Designing a nanobody against a bacterial phage tail protein

A phenylalanine on one of the target's helices offers its flat, greasy ring to the binder, with charged and polar side chains nearby. The target is a bacterial phage tail protein, possibly one domain of it, and the binder is a 126-residue nanobody.

Target sequence: MSVINRATAHYAAQERLIISVPEWGDESGPLMVHVFPMTMAEVNLMQKIASKKASNIEQAANIIVVKAKDESGKRIFSINDRDKLMQEADYRVVSRIAEKIEEHFFGDLDTHKGNSDATPSDATS

Starting nanobody: EVQLVESGGGLVQAGDSLRLSCTASGRIDFSYIVAWFRQAPGKEREFVSVISLLLGSTDYADSVRGRFSISADSAKNTVYLQMNSLKPEDTAVYYCAVGRRFLLKGAPREGEYDHWGQGTQVTVSS

The two are predicted to dock like this:
Amino acid sequence: MSVINRATAHYAAQERLIISVPEWGDESGPLMVHVFPMTMAEVNLMQKIASKKASNIEQAANIIVVKAKDESGKRIFSINDRDKLMQEADYRVVSRIAEKIEEHFFGDLDTHKGNSDATPSDATS
Amino acid sequence: EVQLVESGGGLVQAGDSLRLSCTASGRIDFSYIVAWFRQAPGKEREFVSVISLLLGSTDYADSVRGRFSISADSAKNTVYLQMNSLKPEDTAVYYCAVGRRFLLKGAPREGEYDHWGQGTQVTVSS
Repeated sequence: MSVINRATAHYAAQERLIISVPEWGDESGPLMVHVFPMTMAEVNLMQKIASKKASNIEQAANIIVVKAKDESGKRIFSINDRDKLMQEADYRVVSRIAEKIEEHFFGDLDTHKGNSDATPSDATS
Repeated sequence: EVQLVESGGGLVQAGDSLRLSCTASGRIDFSYIVAWFRQAPGKEREFVSVISLLLGSTDYADSVRGRFSISADSAKNTVYLQMNSLKPEDTAVYYCAVGRRFLLKGAPREGEYDHWGQGTQVTVSS
């Protein structure tokens, strides 16, 4: 097996985050949003769609359209859906999904940051 | 280990411009937010500006909004603060700081930042 195949196999074996979104479900149940590890292509795409001054909703919408996948790993939204998420979706639902994605990658920042504060002279390492 | 070095401070006259740089010795990538704080003599340190490296979003303290601009150059591992229309009340030591986060939320708190620079002095004479 080539090194590239081992690299993609390692990626495919990583745990995914699954978010239940009942508000956007249908008669078969809630929408289940799958979040996979970040790829370099996704970083590049997020940076291409970034804006100088993004509202909280625009920040959340950018994360969602890139990272929200179905069970097969296909994006649920297109990049063009950002405007509708910003203008026609409930802020609380959009923000909740984006925050869960962030917490998945970084954990609960408030809990971990409270004990790590140091003076600027002691902030090295 | 991430170390941050600020540069570009100095003595200027009111109305002048300066550009501060914050260069990291370790890699700071898309997973970081980068902020500028400042501390005037006898005052508490206050938030100035922040940028999300992944999302490109920015925010500013009301006292500097419209005059200061934050930007990033990932190729140089550097974040800039362009300070225009400087006033004597902008006199302070300016610090950059980094924390792991995508989203910018509410009033920034110092506890959200893991690493801090040593600071660079900006002095604005009337």

Numbering runs sequentially along each chain, without an antibody scheme. The phenylalanine is target F106, which the binder meets through its CDR1 and CDR3 loops, while CDR2 lies along target V43 to I63. All structures and outcomes here are predicted by computation, and none is measured. Each design mutates the baseline, meaning the best design so far.

Design 1. The mutation is F30I, in CDR1, where the phenylalanine rests on target M38 and V43. Predicted binding strength seems level with the baseline, which stays. Isoleucine keeps V43 but loses M38, and binder L103 loses target I63. A smaller hydrophobic side chain is apparently tolerable here.

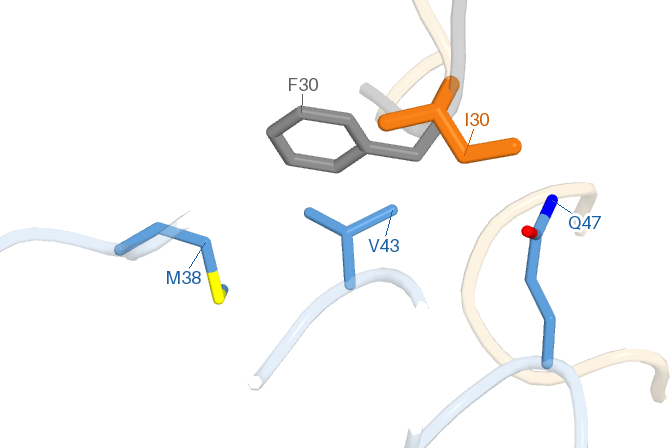
F30I near target M38, V43 and Q47, with the old side chain gray, the new one orange and target residues blue. In every panel, a dashed line is a polar contact in that particular model; the discussion ignores those that don't recur across predictions.

Design 2. F30W enlarges the same ring over target M38 and V43. The variant is predicted to bind more avidly than the baseline and replaces it. Tryptophan keeps those contacts and reaches target F106, while the pose shifts and binder L104 stops packing on target Q59. The broader ring probably covers more of this hydrophobic patch.

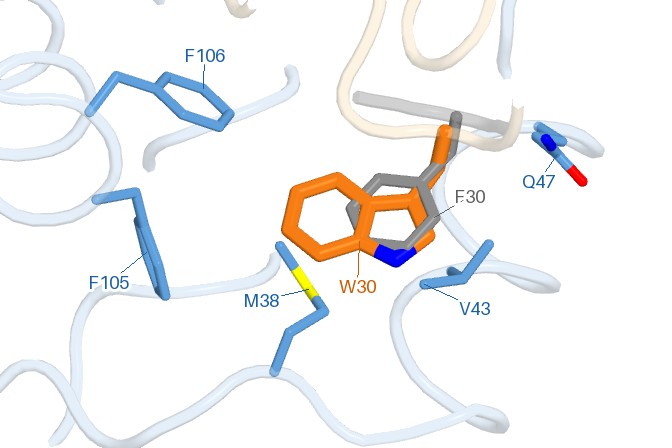
F30W with target M38, V43, F105 and F106.

Design 3. R101F replaces a CDR3 arginine that forms a salt bridge with target E102 and lies against target L109. Modelled affinity is far lower than the baseline's, and the mutation is dropped. No reliable pose emerges. Phenylalanine could suit a leucine neighbour, but it cannot balance the glutamate's charge, which is the likely problem.

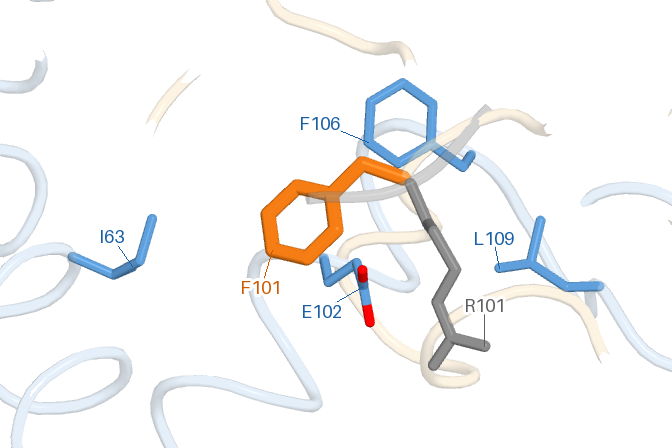
R101F laid onto the earlier pose, with target I63, E102, F106 and L109.

Design 4. F102M changes a CDR3 ring set among target I63, E102, F105 and F106, where the binder backbone hydrogen-bonds to E102. Computed binding strength seems lower than for the baseline, so phenylalanine stays. Methionine keeps the same partners, but the pose shifts and binder L103 loses target E99. A flexible chain may fill this aromatic pocket less well than a rigid ring.

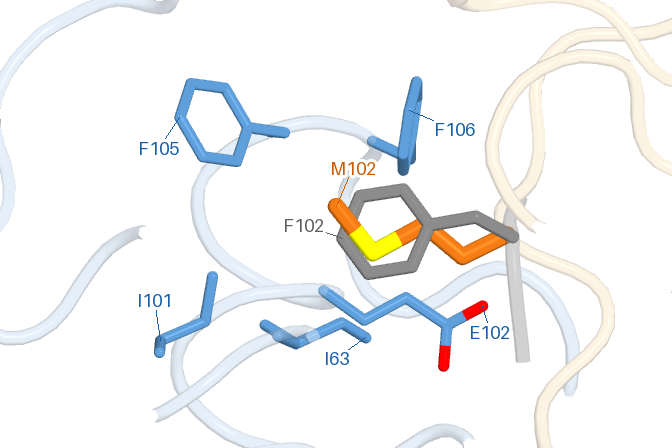
F102M with target I63, E102, F105 and F106.

Design 5. S57F replaces a CDR2 serine that touches target Q59 and hydrogen-bonds to it. The variant is expected to bind far less avidly than the baseline and is set aside. The model cannot place it with confidence. The ring may be too bulky for the space beside Q59.

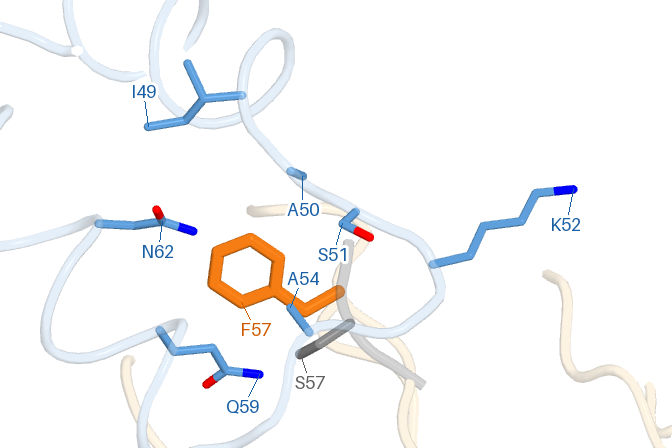
S57F with target K52, A54 and Q59.

Design 6. In G56L+S57W+F102Y, the glycine only grazes target A50, S51 and K52, the serine bonds to target Q59, and the phenylalanine fills the pocket by target F105 and F106. Predicted affinity falls far below the baseline's, and none of these mutations is kept. There is no dependable pose. Bulk at 57 is a suspect after design 5, but the three effects cannot be separated.

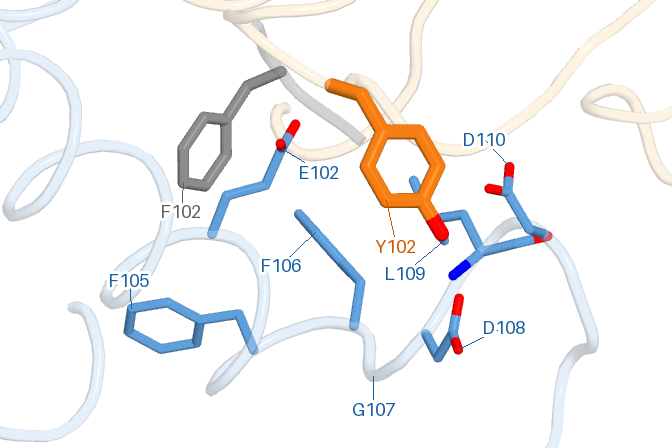
F102Y laid onto the earlier pose, with target E102, F105, F106 and L109.

Design 7. S57A removes the hydroxyl that bonds to target Q59. Modelled binding strength seems higher than for the baseline, and alanine is carried forward. It still packs on Q59, while binder R101 loses target L109. The hydrogen bond appears dispensable. Taken with the phenylalanine and tryptophan results, this suggests that small size matters more here than polarity.

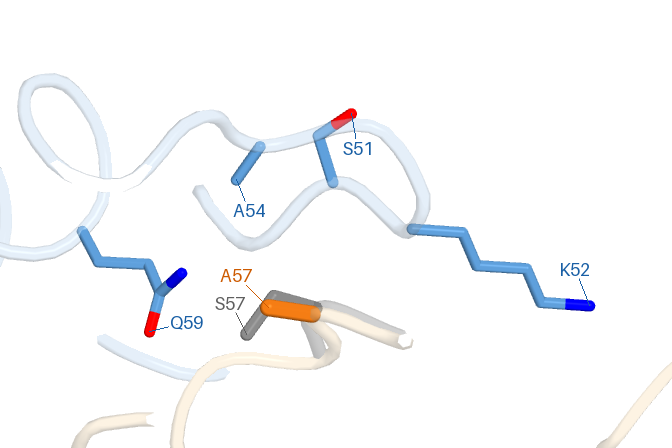
S57A with target S51, K52, A54 and Q59.

Design 8. L55K changes a CDR2 leucine that lies against target Q59 and I63. The variant is predicted to bind much less avidly than the baseline, which stands. Its placement is uncertain. Lysine probably gives up snug nonpolar packing and brings a charge that is costly to bury.

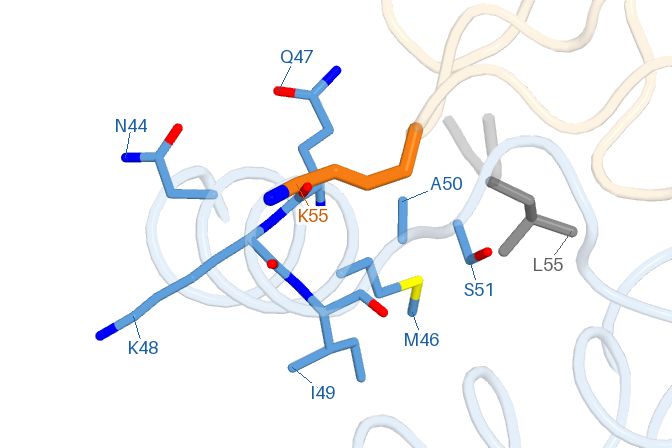
L55K laid onto the earlier pose, with target M46, Q47, A50 and S51.

Design 9. L53Y+T58V+R100T alters a leucine whose backbone bonds to target Q47, a threonine hydrogen-bonded to the backbone of target K52, and an arginine resting on target F106. Computed affinity is far lower than the baseline's, so the set is discarded. No convincing complex forms. Valine lacks threonine's hydroxyl and threonine lacks arginine's reach, but no single mutation can be blamed.

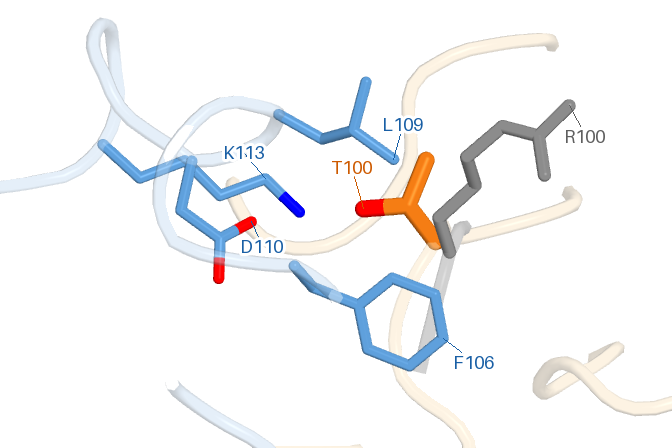
R100T laid onto the earlier pose, with target F106, L109, D110 and K113.

Design 10. L53S+L55V+L104I changes three leucines: binder L53 and L104 make backbone hydrogen bonds to target Q47 and Q59 respectively, and binder L55 contacts target Q59 and I63. Predicted binding strength seems far below the baseline, and all three leucines stay. The pose is unresolved. Shorter or β-branched side chains could loosen the packing or distort the loops, though their individual effects are unknown.

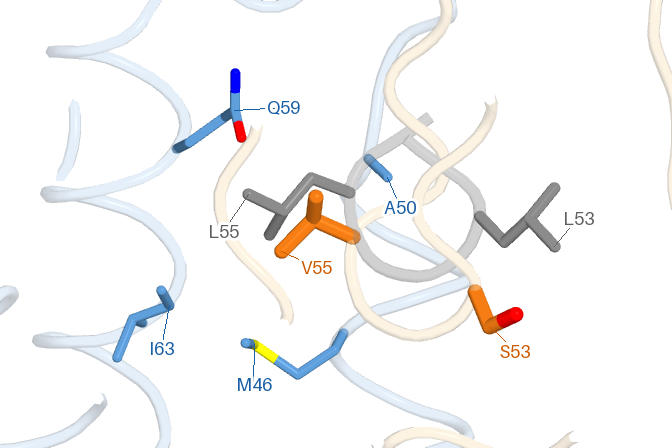
L55V and L53S with target M46, A50, Q59 and I63.

Design 11. G56L, now alone, replaces the CDR2 glycine that skims target A50, S51 and K52. The variant is expected to bind more avidly and becomes the baseline. Leucine settles against target Q47 and A50, and binder F102 gains target I101. The side chain probably fills space that glycine leaves empty. Its appearance in design 6 shows how a combination can hide a useful mutation.

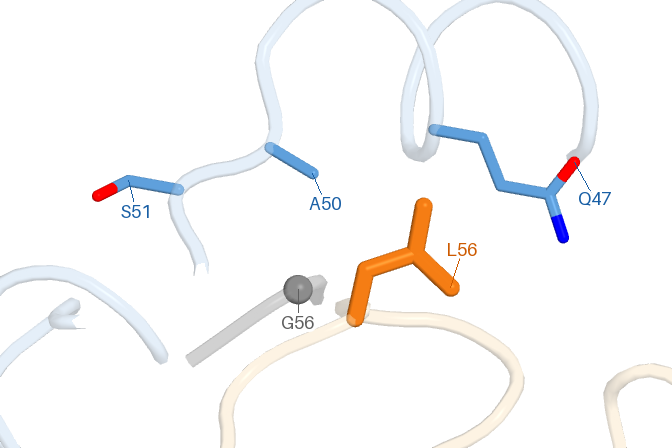
G56L with target Q47, A50 and S51.

Design 12. W30S+L54S+R100L replaces a tryptophan on target M38 and V43, a leucine on target V43 and M46, and the arginine on target F106. Modelled affinity is much lower than the baseline's, and nothing is carried forward. The model finds no trustworthy pose. The serines plausibly strip hydrophobic cover from around V43, although the mutation at 100 may also contribute.

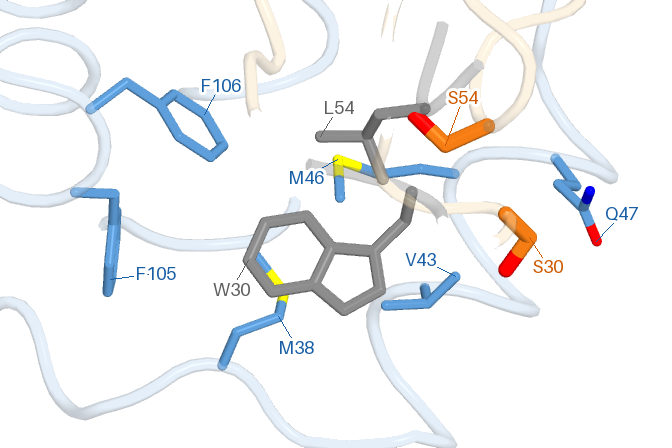
W30S and L54S with target M38, V43, M46 and F106.

Design 13. L104F changes a CDR3 leucine that here both packs on target Q59 and bonds to it through the backbone. Computed binding strength seems far lower than for the baseline, so leucine remains. Phenylalanine loses Q59 and merely brushes target N56. Binder L56, T58 and F102 also stop packing on target A50, K52 and I101 respectively. A ring that fits poorly here may disturb both CDR2 and CDR3.

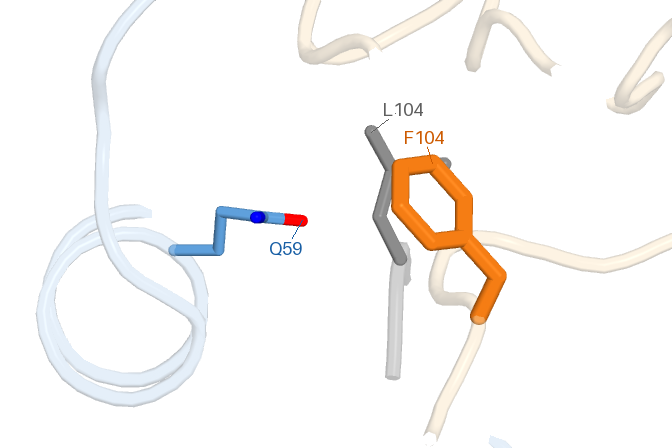
L104F with target Q59.

Design 14. L54F enlarges the CDR2 leucine on target V43 and M46. The variant is predicted to bind far less avidly than the baseline and is dropped. No firm pose is available to inspect. Both side chains are hydrophobic, so size or shape is the likely difficulty.

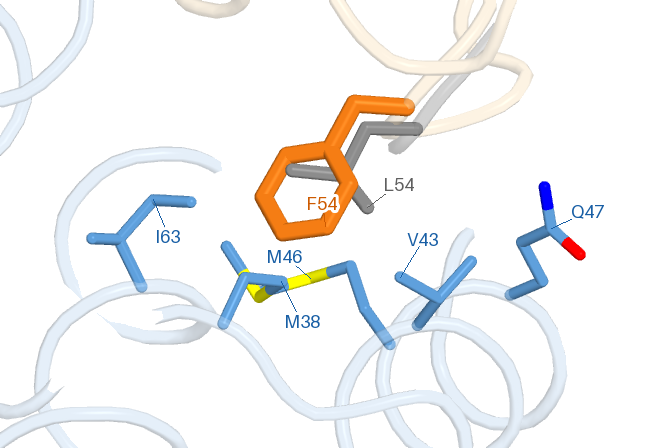
L54F with target M38, V43, M46 and I63.

Design 15. P108G replaces a CDR3 proline with no lasting target contact. Modelled affinity is higher than the baseline's, and the mutation is kept. Glycine makes no steady contact either, but binder R101 gains packing on target E102, and binder F102 trades target I101 for M38. A freer backbone may help the loop settle, though the contacts do not establish this.

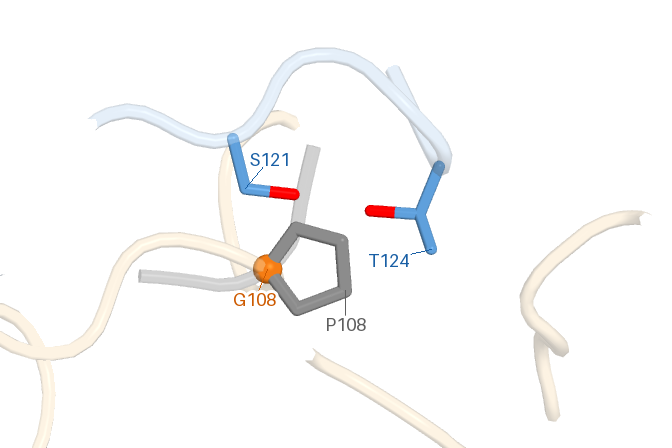
P108G with target S121 and T124.

Design 16. W30Y+S31T+G99V changes the tryptophan on target M38 and V43, a CDR1 serine on target F106, and a CDR3 glycine without steady target contact. Predicted binding strength seems higher than for the baseline, and all three mutations are adopted. Tyrosine and threonine keep their predecessors' partners, valine finds none, and binder R101 loses its packing on target E102 while retaining the salt bridge. The contacts do not explain the gain, and no mutation can take sole credit.

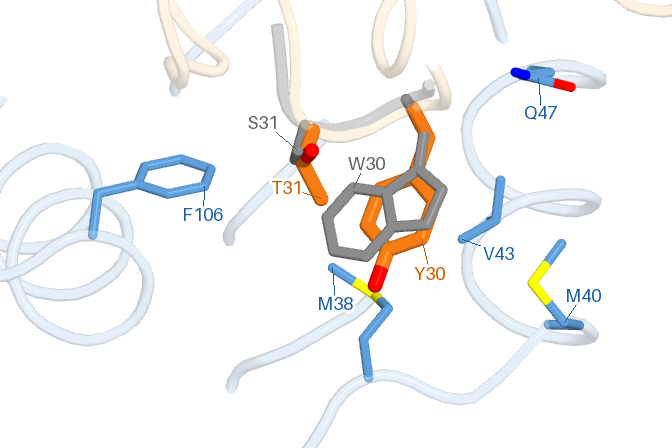
W30Y and S31T with target M38, M40, V43 and F106.

Design 16 is the best overall. Relative to the start it carries F30Y+S31T+G56L+S57A+G99V+P108G, and it is predicted to bind far better, with a confidently modelled interface.

Final nanobody: EVQLVESGGGLVQAGDSLRLSCTASGRIDYTYIVAWFRQAPGKEREFVSVISLLLLATDYADSVRGRFSISADSAKNTVYLQMNSLKPEDTAVYYCAVVRRFLLKGAGREGEYDHWGQGTQVTVSS

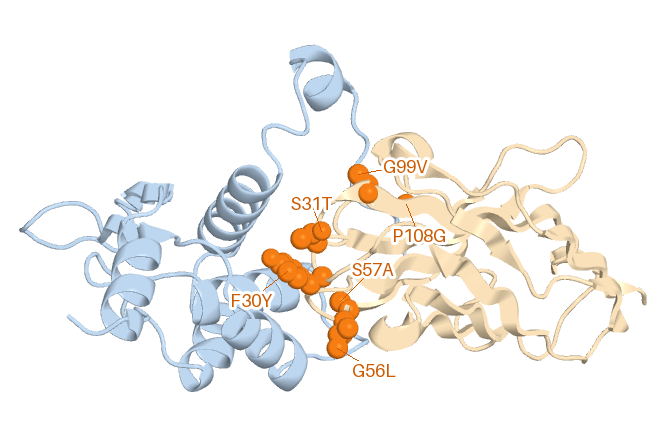
The final complex, with the target pale blue, the binder pale orange and the side chains that differ from the start as orange spheres.

Against this target, the predictions favor hydrophobic cover shaped to each patch. Target M38 and V43 suit a large aromatic at binder position 30, and the pocket of target I63, F105 and F106 suits phenylalanine at binder 102. Leucines at binder 54, 55 and 56 cover the helical surface around target V43, M46, Q47 and I63. Target Q59 is best met by a small residue at binder 57 and leucine at 104. The acidic edge favors positive charge: binder R101 pairs with target E102, and binder K105, never varied here, pairs with target E99. Backbone hydrogen bonds to target Q47, K52, Q59 and E102 complete the interface, and glycine is preferred to proline at binder 108. The predictions argue against aromatic rings at binder 54, 57 and 104, lysine at 55, methionine at 102, and exchanging the charge at 101 for a hydrophobic ring.